A tryptophan sits on one strand of our target, among the valines, isoleucine and leucines of a largely hydrophobic surface. The target is a cation:proton antiporter regulatory subunit from Eubacteriales, and facing it is a helical minibinder of 64 residues. None of these binders has been made or tested, so every structure and outcome is a prediction.

Here is the target: MTNLREYDLPGVGKKFVLKTYSRQRLAVIIHHEGKRELYILDQEDEPIASVVLQDEEARQLGAVIGGAYYKPMAVESLEETLDQLKIEWYQVESATPLAGKSIAELDIRQRYGVSVVAVVRNQANFPHPPATFVFESGDTVAVLGKPDDLKGFYRLVRSGQRRNDG

And here is the starting binder: SDRARREEALRRFYATLSKLKDEEGKAAFENLIQYFAAQDLPAEQFVDFANYLIDLLEEIIANQ

The two are predicted to dock like this:
């Protein structure tokens, strides 16, 4: 099922090697200090290309790859998708209805039918934040809900009038 | 110990997660807990979060 292998690199960090379904290989070294090295490998595990990411850059790229800002369109089983609970990650944009208000003030659960299960702010982590938690611009918010409810919530985290070219 | 408590919480989480039939949901919950497992959270905070996610999963599983 999973084609991900993990290796410890004493004194450095951890290395992960992923083999994709399209027969490509990627390696990620996560250093203890937060730096990431990302490698594209050939079939003999030799690097073809590499990039170095700072911790903040890696968190941003991870959110993008995970679908936080853009979810690819899919036409399969839309009815099944609509009924299933999902966890989506959203970044709170500047000048949004969410920024500066608490979970309780927004009445998120009752008005939007979703649950805020975690928040990441810069390097700080807030798993299962209390109802008094106040959102800030730049927060990355993990939200649990049905797809239609998540669409309603998404409008709270985006800046008005912004163009999203994908 | 703190390490033992974290490992027990993860074990219980994965035992519950294995009952979820929605593979996309499994991946989402796994990604979420693994992110926080990699952070330097106090063990009590991590265990509380794992238990919270287990409660959410049990509710979902009961309705699948």
């Amino acid at each position: 099922m999973t084609n991900l292998r993990e290796y410890d690199l004493p004194g450095v960090g951890k290395k992960f090697v992923l083999k994709t379904y399209s027969r490509q290989r990627l390696a990620v070294i996560i250093h203890h200090e937060g730096k990431r090295e990302l490698y594209i490998l050939d079939q003999e595990d030799e690097p073809i290309a590499s990039v170095v990411l700072q911790d903040e850059e890696a968190r941003q790229l991870g959110a993008v790859i995970g679908g936080a800002y853009y979810k690819p369109m899919a036409v399969e089983s839309l009815e099944e998708t609509l009924d299933q609970l999902k966890i989506e990650w959203y970044q709170v944009e500047s000048a949004t209805p969410l920024a500066g208000k608490s979970i309780a003030e927004l009445d998120i659960r009752q008005r939007y039918g979703v649950s805020v299960v975690a928040v990441v702010r810069n390097q700080a982590n807030f798993p299962h934040p209390p109802a008094t938690f106040v959102f800030e611009s730049g927060d990355t918010v993990a939200v649990l809900g049905k797809p239609d409810d998540l669409k309603g919530f998404y409008r709270l985290v985006r800046s008005g009038q912004r163009r999203n070219d994908g | 110990s703190d390490r033992a408590r974290r490992e027990e919480a993860l074990r219980r989480f994965y035992a519950t997660l294995s009952k979820l039939k929605d593979e996309e949901g499994k991946a989402a919950f796994e990604n979420l807990i693994q992110y926080f497992a990699a952070q330097d959270l106090p063990a009590e905070q991590f265990v509380d979060f794992a238990n919270y996610l287990i409660d959410l999963l049990e509710e979902i599983i009961a309705n699948q």

That tryptophan is W89. From the binder's second helix, L32 rests against it, F29 meets target I87, F36 lies against A118, N125 and P127, and E24 forms a salt bridge with K86. From the third helix, F49 and Y52 meet target H128, while L56 and I60 reach L144 and L85.

We begin with R3→E + E24→L, which underperforms the starting design in silico by a wide margin. The binder can no longer be placed reliably. R3, in the first helix, has no lasting contact to lose, whereas leucine at 24 cannot pair with the charge of target K86. That makes the salt bridge the likelier cause, and we keep the original.

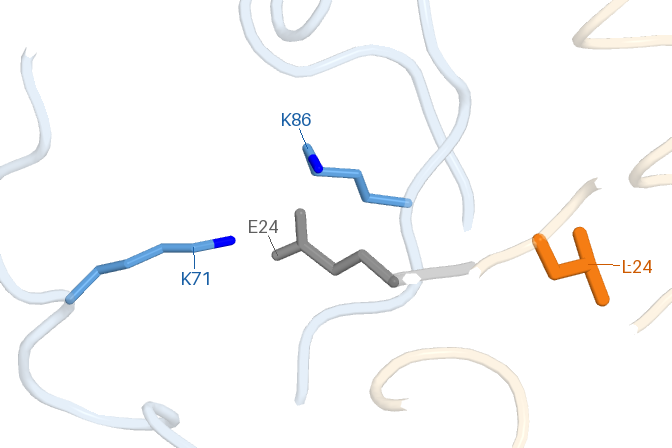
E24→L is shown near target K71 and K86, with the old side chain gray, the new one orange and target residues blue. Each close-up shows one of several predicted models, with close polar atoms joined by dashes; the text counts only contacts that most of the models share.

Next comes F29→M + L41→R, predicted to be very harmful. Methionine replaces the ring lying against target I87, and arginine puts a charge in the binder loop that grazes target N125 and P127. Either could disturb a nonpolar contact, but without a dependable model of the complex we cannot say which.

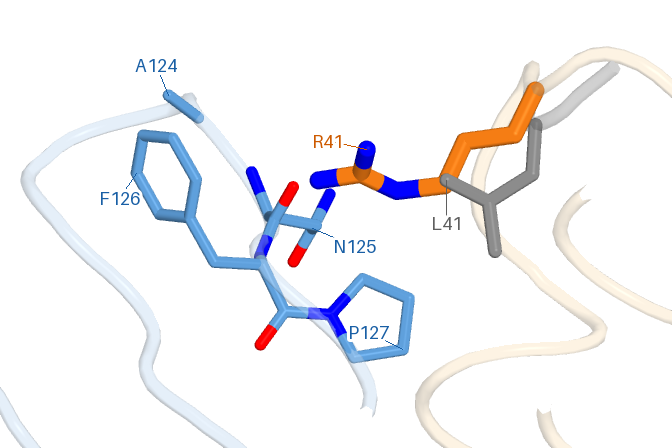
L41→R appears beside target N125, F126 and P127.

The candidate E23→R + A38→G outperforms the start in silico. Both positions lie in the second helix. Position 23 has no stable target contact before or after, while glycine at 38 brushes target E56 and R59, which alanine does not steadily reach. Binder Y35 also loses its hydrogen bond to target N125. These contacts do not really explain the gain, but both substitutions carry forward into the best design so far.

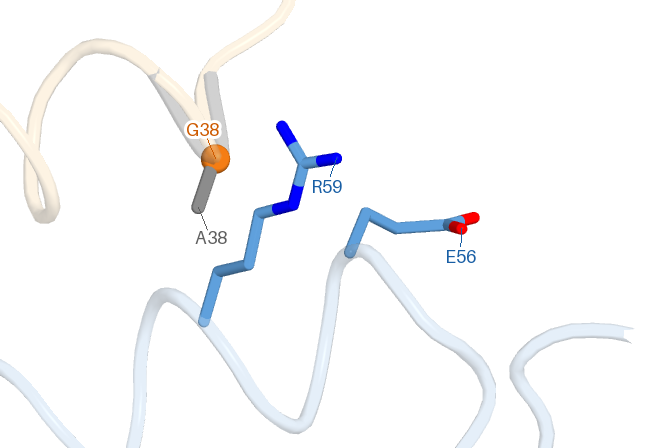
Here we see A38→G with target E56 and R59.

On that background, L32→D + Q34→D underperforms badly in silico, with no clear binding arrangement. An aspartate at 34 might seem to suit target R59, which the glutamine skims. At 32, however, a carboxylate replaces the leucine against target W89, and taking a charge out of water there is probably costly.

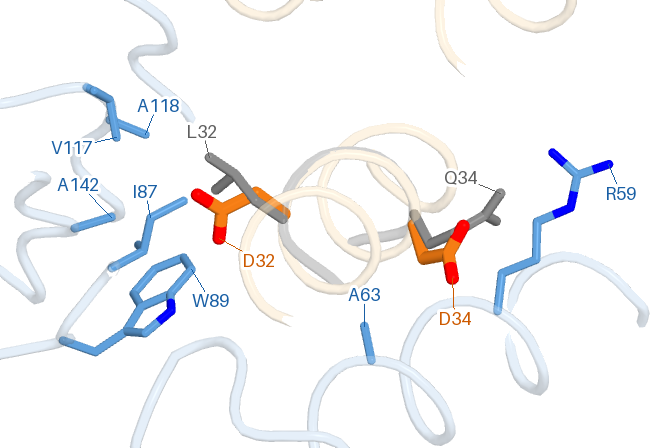
L32→D + Q34→D is drawn with target residues including R59, I87 and W89.

What about E24→V + G38→E? It is predicted to do substantial harm, and the binder's placement becomes uncertain. Valine cannot keep the salt bridge to target K86. Glutamate at 38 adds bulk and charge near target R59, but also near E56, which could repel it. Either substitution may be responsible.

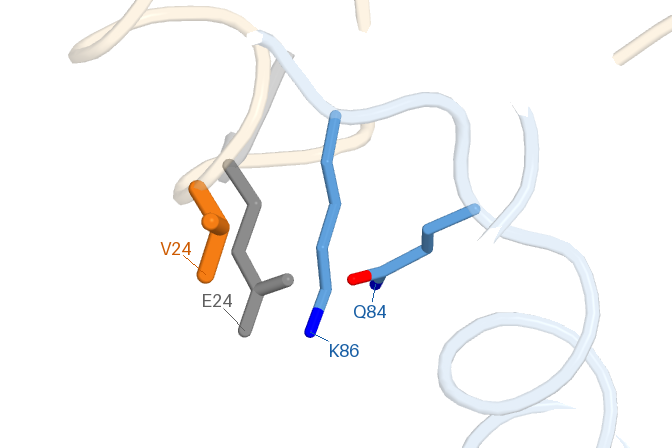
This view shows E24→V next to target Q84 and K86.

A28→F + Q45→F falls far short of the best design so far in silico. Binder A28, in the second helix, sits against target I87, and Q45, in the third, against P127. Both partners are nonpolar, yet no trustworthy complex emerges. Perhaps a ring cannot fit where a methyl group already makes contact.

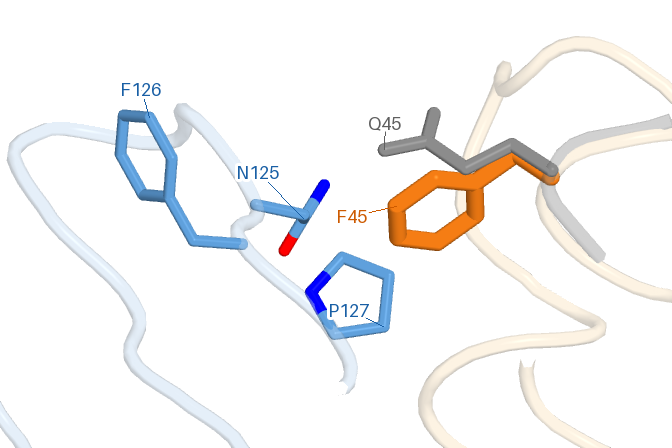
Q45→F is pictured alongside target N125, F126 and P127.

With F36→D + Y52→F, the prediction is strongly harmful, and the binder finds no convincing position. Y52, which lies against target V117 and H128, gives up only its hydroxyl. F36 trades an entire ring, in contact with target A118, N125 and P127, for a short charged group, which seems the more damaging change.

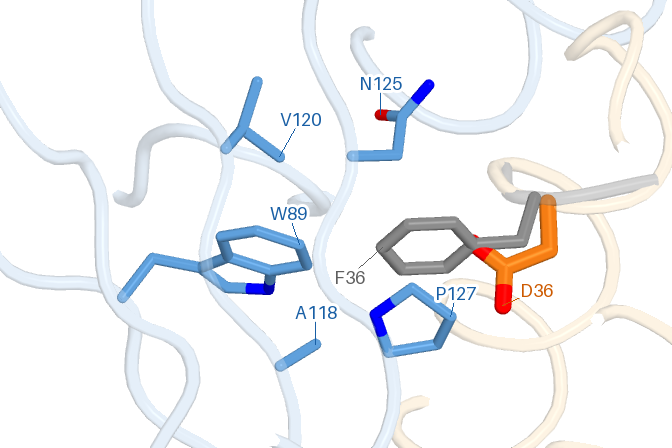
F36→D is shown among target W89, A118, V120, N125 and P127.

L32→F + Q34→H heavily underperforms in silico, leaving the binding geometry unresolved. Position 32 stays hydrophobic, but a rigid ring may be too bulky for leucine's place beside target W89. Histidine replaces a glutamine in only faint contact with target R59, though it may share the blame.

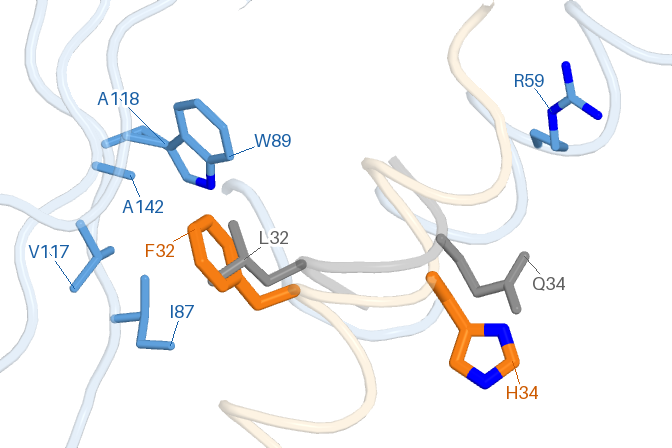
Target R59, I87, W89 and V117 accompany L32→F + Q34→H.

Now take G25→L + G38→S, which is predicted to be very helpful. Glycine at 25 has no consistent contact, whereas leucine reaches from the second helix to target L85 and K86. Lysine's long hydrocarbon stem, like a leucine side chain, can make a good nonpolar partner. Serine at 38 keeps the light touch on target E56 and R59 and extends it to Q60. The leucine's new packing is the more obvious explanation, but no candidate isolates it. Both substitutions join R23 in the best design so far.

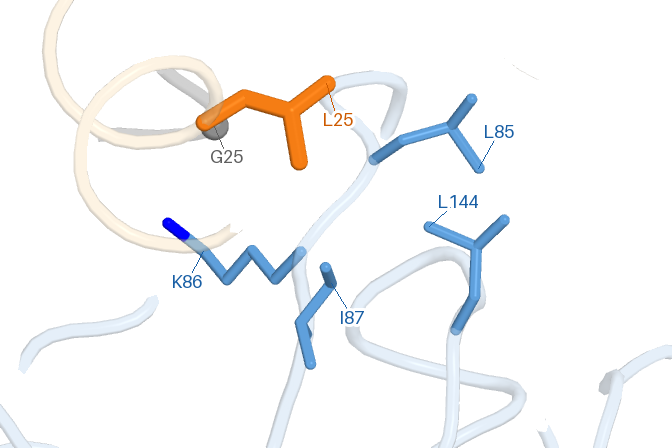
G25→L is seen with target L85, K86, I87 and L144.

Against this new reference, Y35→V + Q39→Y underperforms severely in silico. Binder Y35 by now leans on target Y69 and V120, while the shorter valine only grazes W89 and V120. In the loop, tyrosine at 39 contacts target V120 and N125 but lacks glutamine's hydrogen bond to N125. Binder E24 also loses its salt bridge, and L41 its contact with target P127, suggesting a wider disturbance.

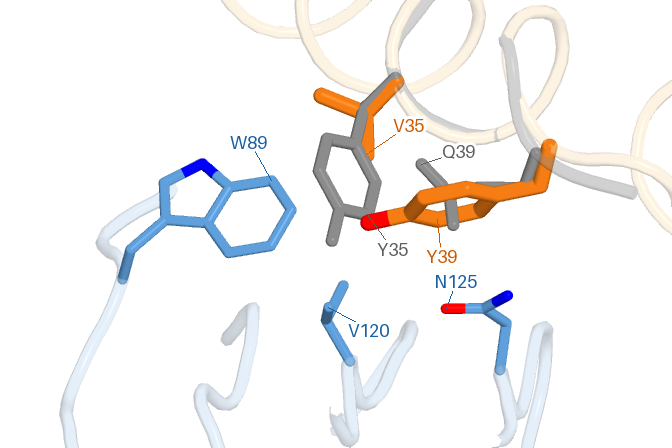
Y35→V + Q39→Y appears with target W89, V120 and N125.

The candidate L32→V + L41→M is predicted to be harmful, though less drastically. Valine still meets target W89 and adds I87, methionine keeps the loop's contact with target P127, and binder F49 gains target V117. The contacts offer no clear reason for the decline; touching more residues need not mean fitting better.

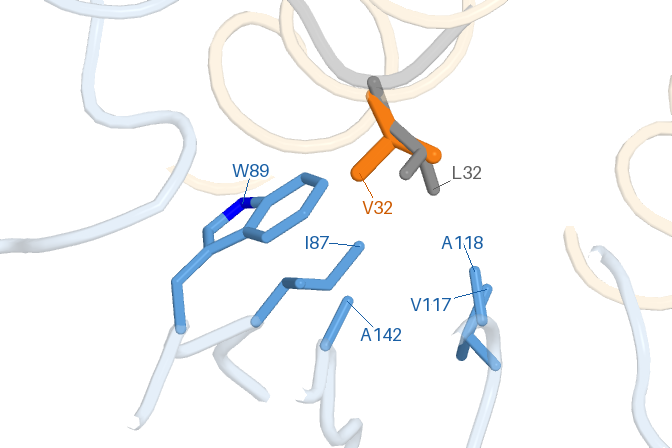
L32→V is displayed among target I87, W89, V117, A118 and A142.

A28→G + N63→K is predicted to be harmless, coming out about level with the best design so far. Without its methyl group, position 28 only skims target I87, and position 63, late in the third helix, has no steady contact either way. Binder L32 gains target V117 and Y35 gains W89, while L56 loses L144. These shifts may cancel out, and neither substitution is kept.

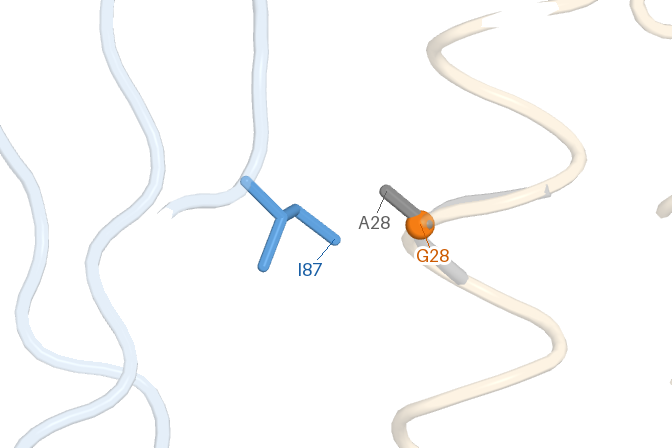
A28→G is shown facing target I87.

In the third helix, F49→Y + Y52→H underperforms markedly in silico. Tyrosine at 49 keeps the contact with target P127 and hydrogen bonds to the backbone of V117, but no longer rests on H128. Histidine at 52 stays against target H128 and hydrogen bonds to it, but leaves V117. Binder L41 and L56 also lose their contacts with target P127 and L144. The new hydrogen bonds apparently fail to repay the lost packing.

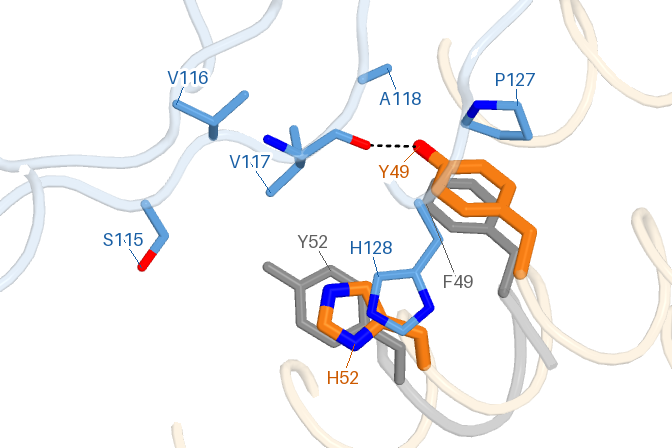
This close-up shows F49→Y + Y52→H around target V117, P127 and H128.

For S38→N + Y52→N, the predicted harm is large. Asparagine at 38 loses serine's light contacts with target E56, R59 and Q60. At 52 it touches target H128 and hydrogen bonds to it, and binder D48 gains a hydrogen bond there too, but the contact with target V117 disappears. A small polar group seems a poor replacement for a ring spanning both V117 and H128.

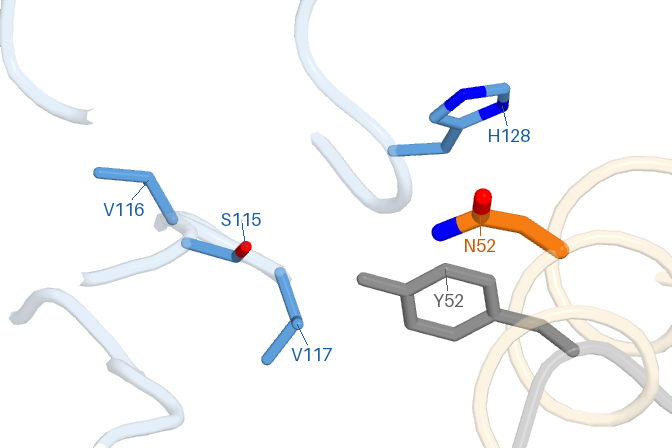
Y52→N is drawn beside target S115, V116, V117 and H128.

Then there is E24→L + L25→E, which greatly underperforms in silico and yields no reliable complex. The composition is unchanged, since two neighbors simply trade places. But the acid leaves the position that pairs with target K86, and the leucine leaves the one against L85 and K86. Adjacent helical residues point about a hundred degrees apart, so each probably cannot do the other's job.

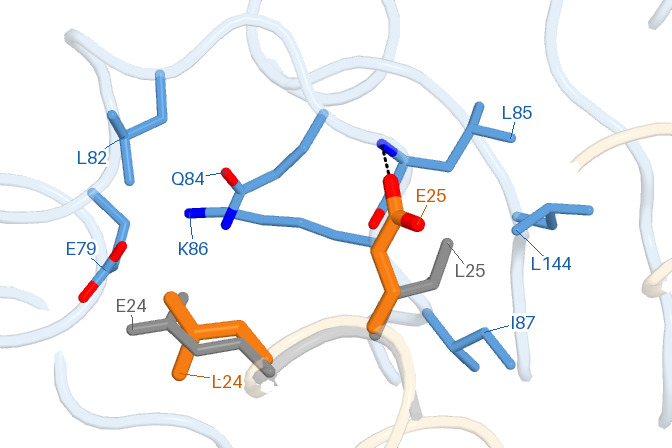
E24→L + L25→E is pictured near target Q84, L85, K86 and I87.

F36→Y + S38→A is predicted to be highly harmful. Tyrosine retains the contacts with target A118, N125 and P127 and hydrogen bonds to the backbone of V119, but loses V120. Alanine at 38 gives up serine's faint contacts, and binder L41 comes away from target P127. Accommodating the hydroxyl may shift the ring, although we cannot separate that from the loss of serine.

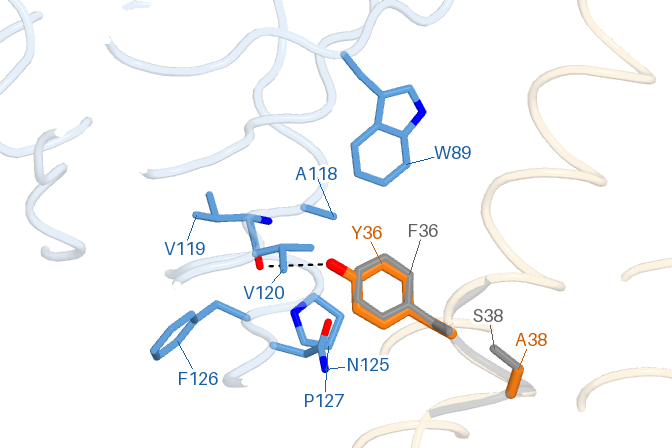
Here F36→Y + S38→A appears with target A118, V119, V120, N125 and P127.

F29→Y + L32→I underperforms the best design so far in silico by a long way. Tyrosine keeps phenylalanine's contact with target I87, and isoleucine keeps leucine's with W89 while adding V117. Binder F49 also gains target V117, but L56 loses L144. The contacts explain little here; the added hydroxyl, or isoleucine's branching close to the helix backbone, may be at fault.

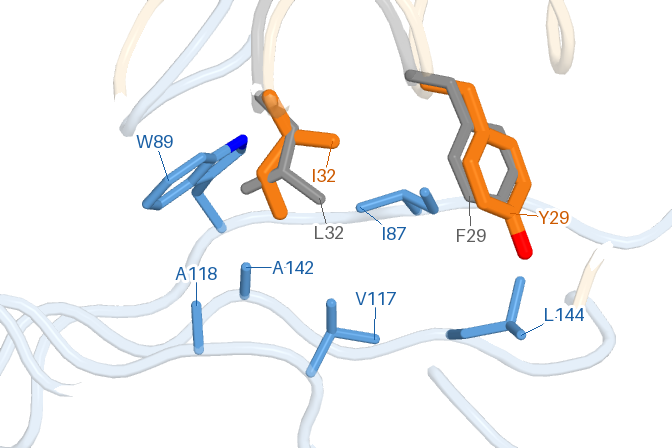
F29→Y + L32→I is shown with target I87, W89, V117 and L144.

The best design overall therefore carries E23→R + G25→L + A38→S, with position 38 passing through glycine on the way. It far outperforms the start in silico, and its interface is modelled with confidence, including a hydrogen bond from binder N31 to the backbone of target G66.

Its sequence is: SDRARREEALRRFYATLSKLKDRELKAAFENLIQYFASQDLPAEQFVDFANYLIDLLEEIIANQ

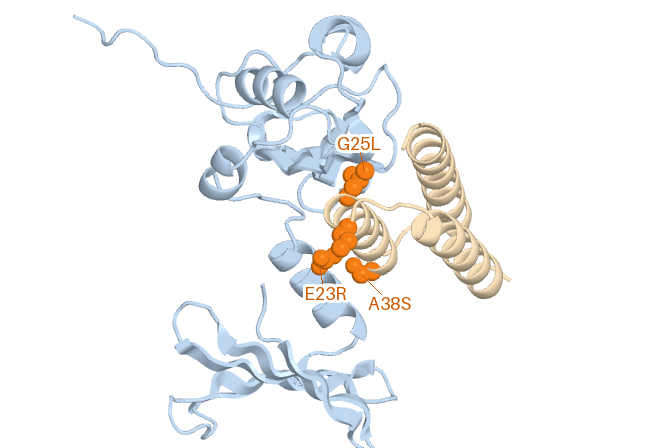
The whole complex shows the target in pale blue and the binder in pale orange, with side chains that differ from the start as orange spheres.

So what does this target want? The predictions favor a closely fitted hydrophobic face on the binder's second helix: leucine at 25 against target L85 and K86, a small residue at 28 and phenylalanine at 29 beside I87, leucine at 32 on W89, tyrosine at 35 against Y69 and V120, and phenylalanine at 36 among A118, V120, N125 and P127. On the third helix they favor F49 and Y52 across target V117, P127 and H128, with binder L41, L56 and I60 extending the nonpolar surface.

Among polar residues, they favor glutamate at 24 for target K86, glutamine at 39 for N125, and a small side chain such as serine at 38. They disfavor removing that glutamate, putting charge at 32 or 36, reshaping the leucine at 32, and trading aromatic packing for extra hydrogen bonds. Because every candidate changes two positions, each preference remains an inference, but together they point to keeping the salt bridge and the existing core while adding nonpolar contact beside them.